# Mutating a nanobody against the ParE toxin

The target was the ParE toxin of the parDE type II toxin-antitoxin system from Bacteroidales.

Target sequence: MVLYSLQALDDFDDIFEGLLHWDKIELSVQFTQDYISELKKQCESIPSKLIHINTTYPDHKRFDEKVHRYRRNQNTIWYIIYDIDDNKNIYINKIISNHLTIEEQE

Starting nanobody, numbered sequentially along the chain: QVQLVQSGGGLVQAGGSLRLSCAASVRIRTSYSIGWYRQAPGKQRELVADIKFDGSTNYADSGKGRFTISRDNAKNTVYLQMNRLKPEDTAVYYCHAYRTLVEEIEAWGQGTQVTVSS

Folding the sequences together gives this model.
């Protein structure tokens, strides 16, 4: 089972609002909802992983011990920070990108 | 958990105005639809007005042109301004918040009585 902390739900809201109000590209509500849906699918895939990798970045470790990396595109990686209990329940505590949002093509 | 605390109801003469308030315990994000329902005795609860997640507003025909929903993000509060009230507007009014982004969250306010006398 995958459970979301209040912080994780707030991170999803931050991503949703950031995509809607991105000032260089007008993104549709549908695109933004699909983006969030894909991130949710990544969270929901965590229970089926054979190996749960430890977080390496100190700034991420303060949220929890495990990380799932999702490369959205060549410029954007999402880090889903979670824990796993003895019953194999997954607790999603933080969702962090590697830098600015999806528009970054440097 | 979202807790919604309502205020602003009461007794008013027909033709009068009331403003209902709904304060939320957490910041109401853009991902929420928030609005007002009402229920008169012996009737089903019905939508009065809402603000959808895309910022658009929707009004039931019974209050269109007389009622205005608004949001004050600084106060984390949603308002229903009701003008030119009629006896048929008499009901218990409920604030409602709903979110489907990632997890479904639904909350109802405690209800406030609005009574419009002739």
């Amino acid at each position: 089972m995958v459970l979301y902390s209040l912080q994780a739900l707030d991170d999803f809201d931050d991503i949703f609002e950031g995509l809607l109000h991105w000032d260089k590209i007008e993104l549709s509500v549908q695109f933004t909802q699909d983006y969030i849906s894909e991130l949710k699918k990544q969270c929901e895939s965590i229970p089926s992983k054979l190996i749960h990798i430890n977080t390496t970045y100190p700034d991420h470790k303060r949220f929890d011990e495990k990380v799932h990396r999702y490369r959205r595109n060549q410029n954007t990686i999402w880090y889903i920070i979670y824990d796993i209990d003895d019953n194999k329940n997954i607790y999603i505590n933080k969702i962090i990108s590697n830098h600015l949002t999806i528009e970054e093509q440097e | 958990q979202v807790q919604l605390v309502q205020s602003g109801g009461g007794l008013v003469q027909a033709g009068g105005s009331l403003r209902l308030s709904c304060a939320a315990s957490v910041r109401i994000r853009t991902s929420y639809s928030i609005g007002w329902y009402r229920q008169a005795p012996g009737k089903q609860r019905e939508l009065v007005a809402d603000i959808k997640f895309d910022g658009s507003t929707n009004y039931a025909d019974s209050g269109k042109g007389r009622f205005t929903i608004s949001r004050d993000n600084a106060k984390n509060t949603v308002y229903l301004q009701m003008n030119r009230l009629k006896p048929e507007d008499t009901a218990v009014y409920y604030c409602h918040a709903y979110r489907t982004l990632v997890e479904e969250i639904e909350a109802w306010g405690q209800g406030t009585q609005v009574t419009v006398s002739s």

All structures and binding effects described here came from computation rather than measurement.

## Variant 1: positions 103 and 104

With valine in place of both Glu103 and Glu104, in the nanobody's CDR3, predicted binding was improved. Val103 rested against the target's Tyr4 and Leu9, as the glutamate had, and position 104 made no lasting contact before or after. A nonpolar side chain probably suited that hydrophobic patch better, and shedding negative charge may have helped near an acidic target, though the two mutations were not separated. This became the working design.

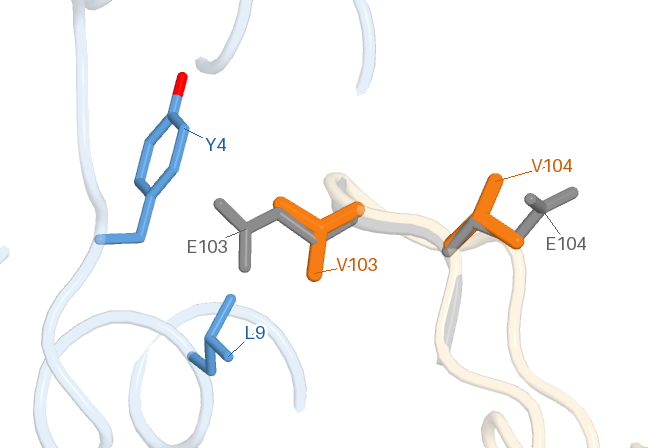
Valine in place of Glu103 and Glu104 near the target's Tyr4 and Leu9, with old side chains gray, new ones orange and target residues blue. In every panel, a dashed line is a polar contact in that particular model; the text counts only contacts that most of the models share.

## Variant 2: positions 29 and 102

Lysine in place of Arg29 in CDR1, together with leucine in place of Val102 in CDR3, was predicted to be very harmful. Arg29 had formed salt bridges with the target's Asp10, Asp14 and Glu17 and lain against Asp13. Val102 had nestled against the target's Tyr4, Leu9 and Phe12, its backbone hydrogen-bonded to Lys40. The variant could not be placed reliably on the target, so neither seemingly conservative mutation could be singled out.

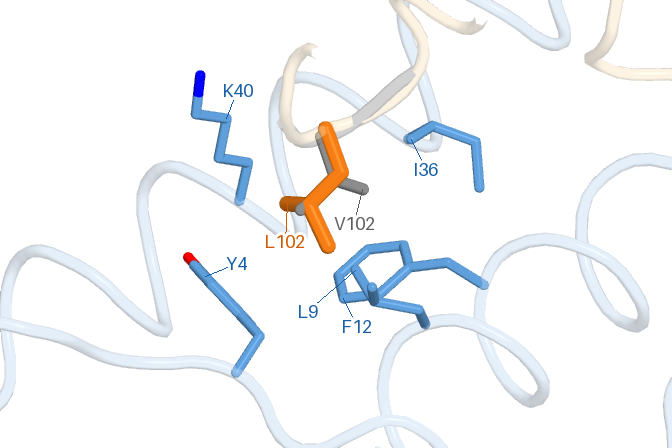
Leucine in place of Val102, with the target's Tyr4, Leu9, Phe12, Ile36 and Lys40.

## Variant 3: position 31

Asparagine in place of Ser31, in CDR1, reduced predicted binding. Like serine, it hydrogen-bonded to the target's Asp13, and it also pressed against that residue. However, the nanobody's Phe53 lost the contact it had in the working design with the target's Phe16. The larger side chain may have nudged the neighboring loop out of position.

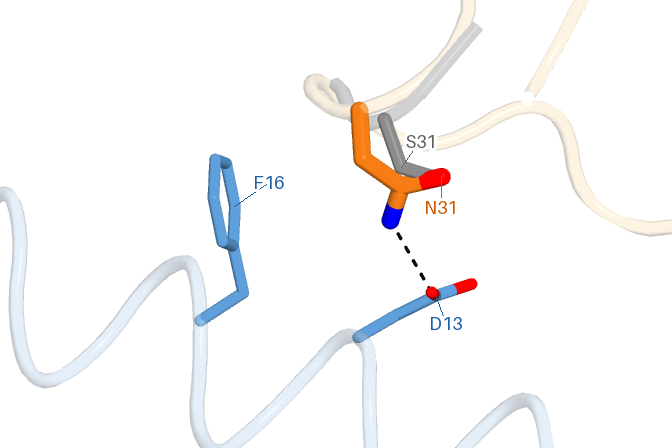
Asparagine in place of Ser31, beside the target's Asp13 and Phe16.

## Variant 4: positions 29 and 53

Predicted binding was greatly reduced by aspartate in place of Arg29 combined with leucine in place of Phe53, in CDR2. No dependable model of the complex emerged. Aspartate put a negative charge where arginine had paired with the target's Asp10, Asp14 and Glu17, making repulsion a likely cause. The aromatic ring that had met the target's Phe16 was also gone.

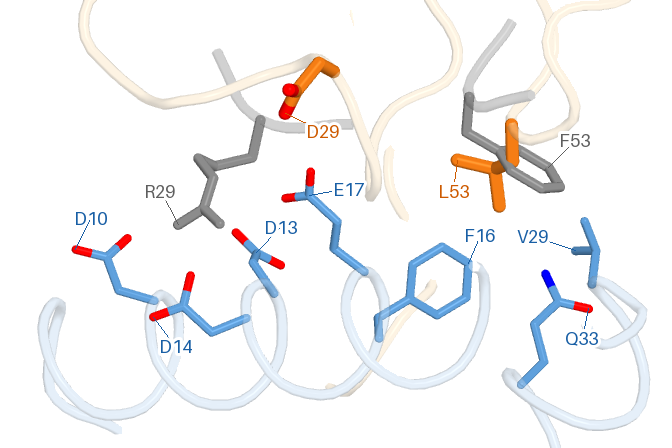
Aspartate in place of Arg29 and leucine in place of Phe53, with target residues including Asp10, Asp14, Phe16 and Glu17.

## Variant 5: positions 29 and 53

Asparagine in place of Arg29, again with leucine in place of Phe53, was predicted to be harmful. Asn29 touched the target's Asp13 but formed no salt bridges, and Leu53 met the target's Val29 instead of Phe16. The nanobody's Arg27 picked up the target's Asp14, while Val103 lost touch with Tyr4. Only position 29 differed from variant 4, so the milder loss suggested that a neutral residue was easier to tolerate there than an acidic one.

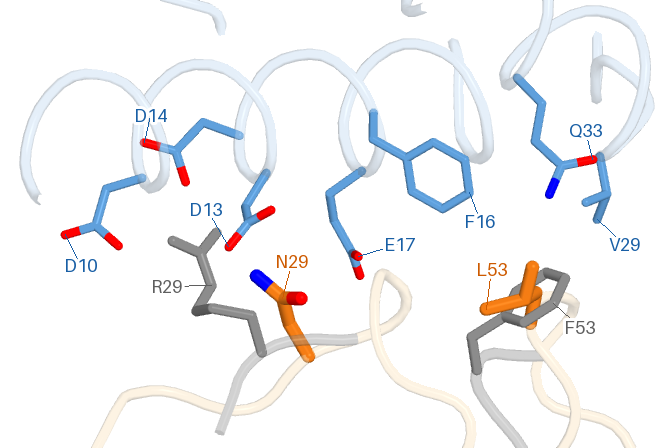
Asparagine in place of Arg29 and leucine in place of Phe53, with target residues including Asp13, Asp14, Phe16 and Val29.

## Variant 6: positions 30 and 103

Valine in place of Thr30, in CDR1, and glycine in place of Val103 sharply reduced predicted binding. Thr30 had lain against the target's Glu17, hydrogen-bonding through both backbone and side chain. Valine lacked the hydroxyl, and glycine left no side chain to cover the target's Tyr4 and Leu9. Either loss could have mattered, but the modelled complex was too uncertain to inspect.

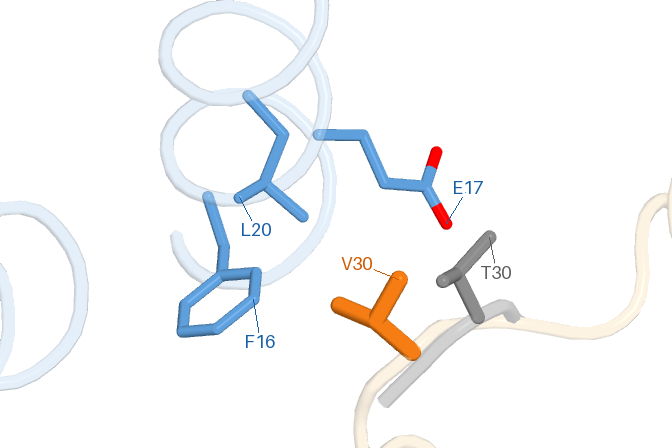
Valine in place of Thr30, near the target's Phe16, Glu17 and Leu20.

## Variant 7: positions 30 and 102

Next came lysine in place of Thr30 and methionine in place of Val102, a pair predicted to be highly harmful. Again, no trustworthy binding arrangement was found. Lysine removed the hydroxyl that had bonded to the target's Glu17. Methionine, long and flexible, may have fitted poorly where compact valine had met the target's Tyr4, Leu9 and Phe12.

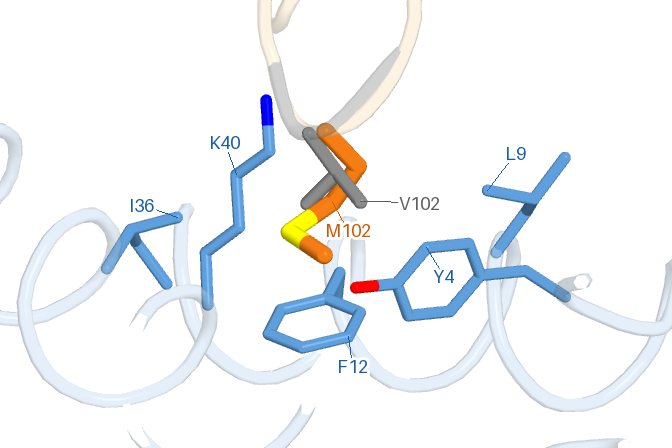
Methionine in place of Val102, with the target's Tyr4, Leu9, Phe12, Ile36 and Lys40.

## Variant 8: position 31

With histidine in place of Ser31, predicted binding was reduced. The ring leaned on the target's Phe16, but the hydrogen bond to Asp13 disappeared. The new contact apparently did not repay that loss. Since asparagine had kept the bond and also fared worse than serine, size probably mattered too.

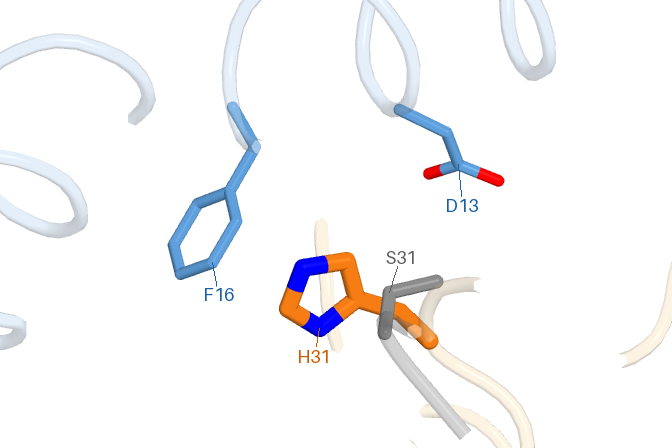
Histidine in place of Ser31, beside the target's Asp13 and Phe16.

## Variant 9: position 31

Phenylalanine in place of Ser31 was predicted to be severely harmful. The nanobody no longer settled into a credible position on the target. Phenylalanine's side chain could not hydrogen-bond to the target's Asp13 and was the bulkiest tried here, consistent with a tight site suited to a small polar residue.

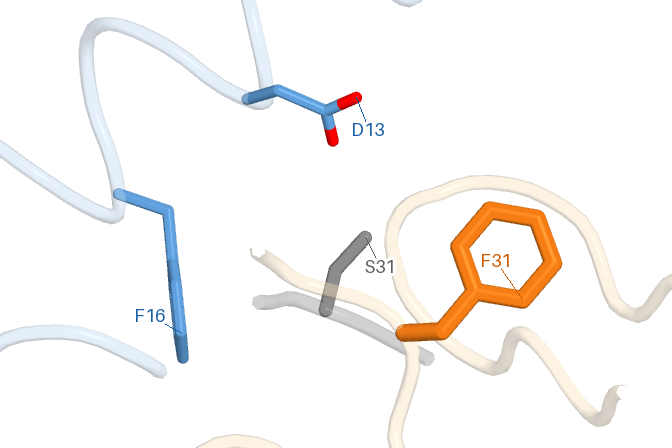
Phenylalanine in place of Ser31, beside the target's Asp13 and Phe16.

## Variant 10: positions 30 and 102

Predicted binding was reduced with asparagine in place of Thr30 and isoleucine in place of Val102. Asn30 stayed against the target's Glu17 and kept the backbone hydrogen bond, but not the side-chain one. Ile102 retained valine's contacts and additionally pressed against the target's Lys40. The missing bond or crowding by the extra carbon might have been responsible; this variant could not distinguish them.

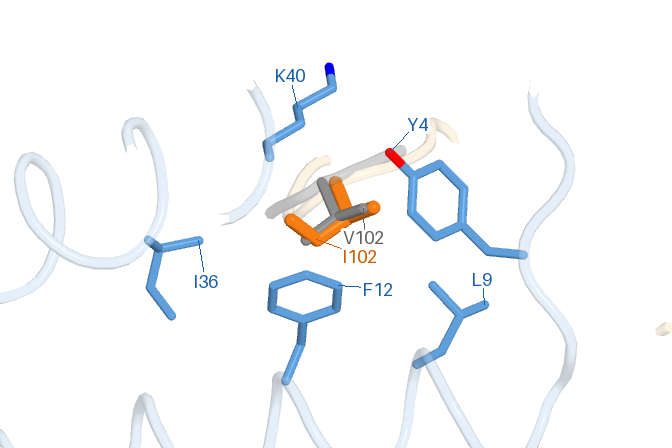
Isoleucine in place of Val102, with the target's Tyr4, Leu9, Phe12, Ile36 and Lys40.

## Variant 11: positions 29 and 30

Tyrosine in place of Arg29, paired with lysine in place of Thr30, was predicted to be harmful. Tyr29 made no persistent contact with the target. Lys30 gave up threonine's hydrogen bonds but lay along the target's Asp13 and Glu17 and formed salt bridges with Asp14 and Glu17, while the nanobody's Arg27 also reached Asp14. Nearby positive charges thus seemed an incomplete substitute for Arg29, and neither engaged the target's Asp10.

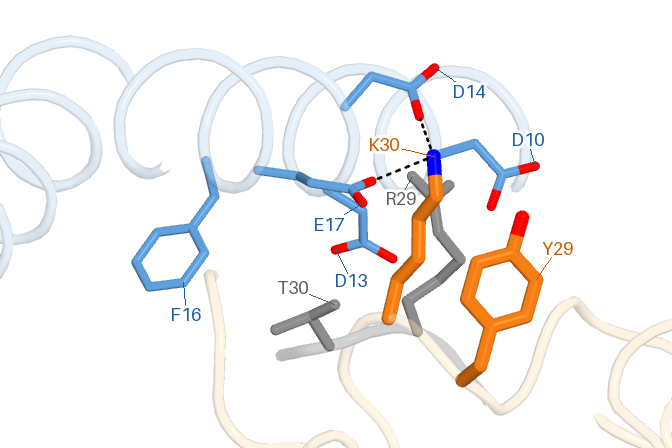
Tyrosine in place of Arg29 and lysine in place of Thr30, with the target's Asp10, Asp13, Asp14, Phe16 and Glu17.

## Variant 12: position 53

Isoleucine in place of Phe53 improved predicted binding. It rested on the target's Val29, whereas the phenyl ring had rested on Phe16. The nanobody's Thr30 and Ser31 now contacted Phe16, and its Arg27 gained a salt bridge with the target's Glu17. The smaller hydrophobic side chain may have let CDR1 settle closer. This variant, which retained Val103 and Val104, became the working design.

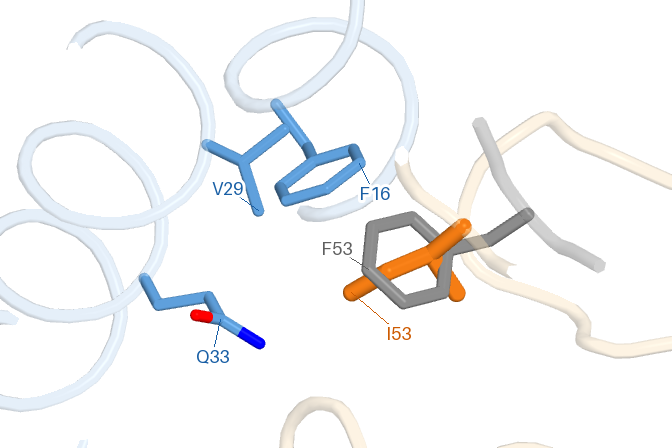
Isoleucine in place of Phe53, with the target's Phe16, Val29 and Gln33.

## Variant 13: positions 30 and 98

Leucine in place of Thr30 and leucine in place of Tyr98, in CDR3, were together predicted to be helpful. Leu30 kept the backbone hydrogen bond and close contact with the target's Glu17, and traded threonine's contact with Phe16 for one with Trp22. Position 98 had no stable target contact in either form. Reaching the hydrophobic tryptophan was a plausible explanation, although an indirect effect of Leu98 could not be excluded. Both mutations joined the working design.

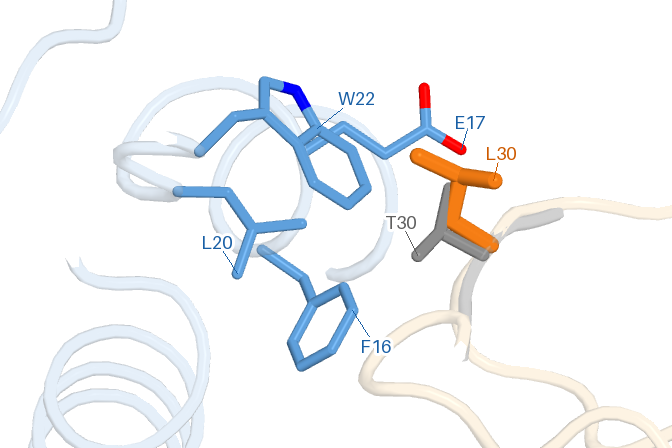
Leucine in place of Thr30, with the target's Phe16, Glu17, Leu20 and Trp22.

## Variant 14: position 29

With leucine in place of Arg29 as the only mutation, predicted binding was greatly reduced. Leu29 held no contact with the target, forfeiting the salt bridges to Asp10, Asp14 and Glu17. The rest of CDR1 rearranged: Leu30 lost its hydrogen bond to the target's Glu17 and moved from Trp22 to Phe16 and Leu20, and Ser31 left Phe16. The nanobody's Arg27 reached the target's Asp14 without rescuing the result. Arg29 therefore appeared both to pair with the acidic patch and to position its loop.

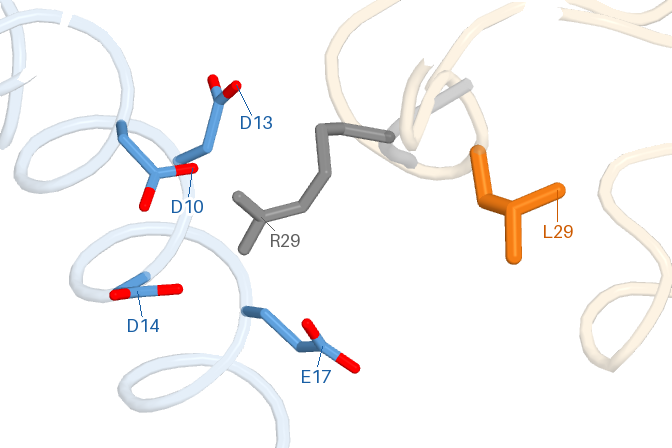
Leucine in place of Arg29, facing the target's Asp10, Asp13, Asp14 and Glu17.

## Variant 15: positions 30 and 31

Tyrosine in place of Leu30 with proline in place of Ser31 was predicted to be very harmful. Tyr30 spread across the target's Phe16, Glu17, Leu20 and His21 and hydrogen-bonded to His21, but lost the Trp22 contact and the backbone bond to Glu17. Pro31 merely touched the target's Asp13, without serine's hydrogen bond or Phe16 contact. The nanobody's Arg29 also let go of the target's Asp10. A bulky ring beside a rigid proline may have distorted CDR1.

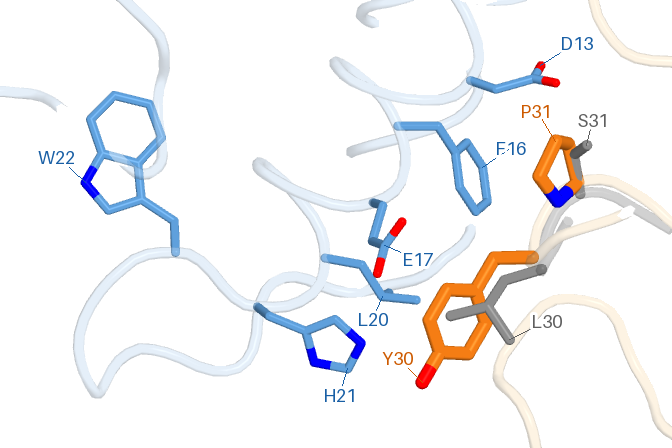
Tyrosine in place of Leu30 and proline in place of Ser31, with the target's Asp13, Phe16, Glu17, Leu20, His21 and Trp22.

## Variant 16: positions 101 and 103

In CDR3, phenylalanine in place of Leu101 and leucine in place of Val103 strongly reduced predicted binding. Both kept their predecessors' partners on the target: Phe16 and Ile36 for position 101, Tyr4 and Leu9 for position 103. The nanobody's Leu30 even gained contact with the target's Phe16, and Asp54 with Val29. The contacts did not explain the loss, though the larger side chains may have fitted less well.

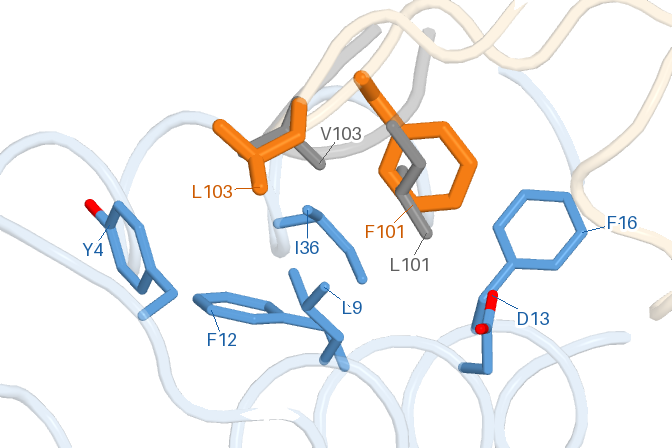
Phenylalanine in place of Leu101 and leucine in place of Val103, with target residues including Tyr4, Leu9, Phe16 and Ile36.

## Variant 17: positions 53 and 99

Predicted binding was much reduced by leucine in place of Ile53 and proline in place of Arg99, in CDR3. The new complex could not be modelled convincingly. In the working design, Ile53 touched both Phe16 and Val29 of the target, while Arg99 formed a salt bridge with the target's Asp13 and a hydrogen bond to the backbone of Leu9. Proline could not supply that polar chemistry and would constrain the loop, making it the likelier, though unproven, cause.

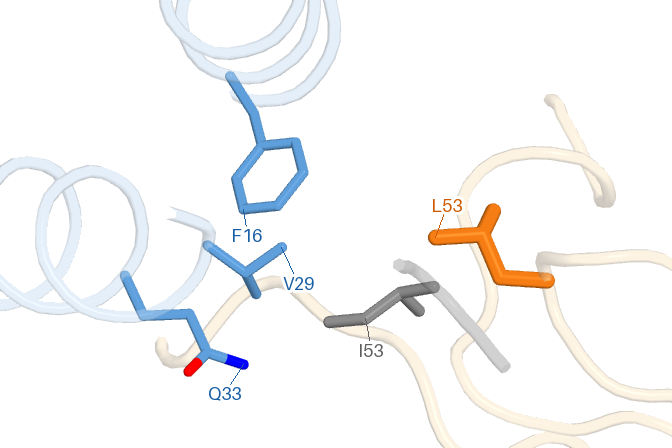
Leucine in place of Ile53, with the target's Phe16, Val29 and Gln33.

## Variant 18: positions 101 and 103

The combination of tyrosine in place of Leu101 and alanine in place of Val103 was predicted to be highly harmful. Tyr101 still met the target's Phe16 and Ile36, but Ala103 reached only Leu9, losing Tyr4. The nanobody's Val102 lost its backbone hydrogen bond to the target's Lys40, and Ser31 parted from Phe16. Extra bulk at 101, too little at 103, or both may have unseated the loop.

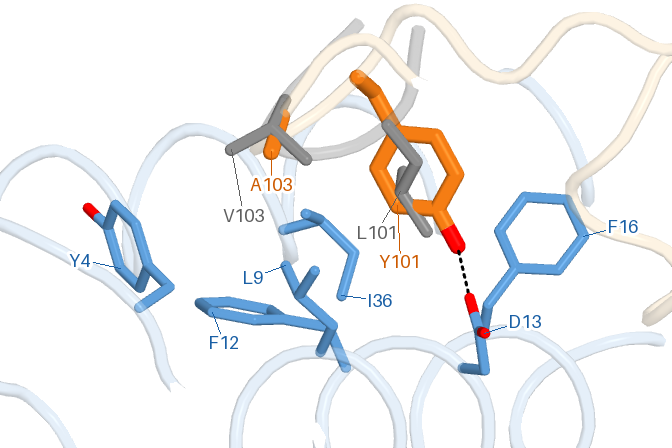
Tyrosine in place of Leu101 and alanine in place of Val103, with target residues including Tyr4, Leu9, Phe16 and Ile36.

## The final design

Variant 13 was the best overall, with predicted binding greatly improved over the start and a confidently modelled interface. It carried leucine in place of Thr30 and Tyr98, isoleucine in place of Phe53, and valine in place of Glu103 and Glu104.

Final sequence: QVQLVQSGGGLVQAGGSLRLSCAASVRIRLSYSIGWYRQAPGKQRELVADIKIDGSTNYADSGKGRFTISRDNAKNTVYLQMNRLKPEDTAVYYCHALRTLVVVIEAWGQGTQVTVSS

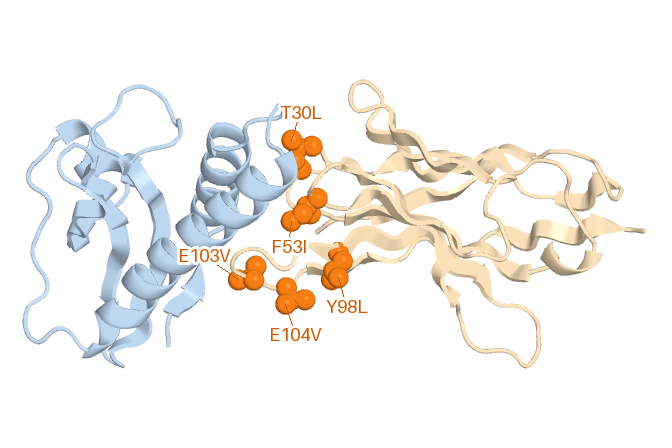
The final complex, with the target pale blue, the nanobody pale orange and the side chains that differ from the start as orange spheres.

## What this target wants from a binder

The predictions favored positive charge against the target's acidic helical face. The nanobody's Arg29 paired with Asp10, Asp14 and Glu17, supported by Arg27 at Glu17 and Arg99 at Asp13. Every variant that replaced Arg29 fared worse. At nanobody position 31, small, polar serine suited the target's Asp13 better than any larger residue tried.

On the hydrophobic surface, the predictions favored aliphatic side chains of moderate size. The nanobody's Leu30 reached the target's Trp22, Ile53 met Phe16 and Val29, and Leu101 met Phe16 and Ile36. Val102 and Val103 covered the target's Tyr4 and Leu9, with Val102 also touching Phe12. Backbone hydrogen bonds from position 30 to the target's Glu17 and from position 102 to Lys40 accompanied this fit. The nanobody's Asp54 remained near the target's like-charged Glu26, an untested possible weakness.

The predictions argued against losing the arginine at nanobody position 29, especially for an acidic residue, and against bulk at 31. They also disfavored aromatic rings at 101, enlarging 102, resizing Val103 and proline at 31 or 99, although those mutations were only tested in pairs. Added contacts alone did not ensure better predicted binding.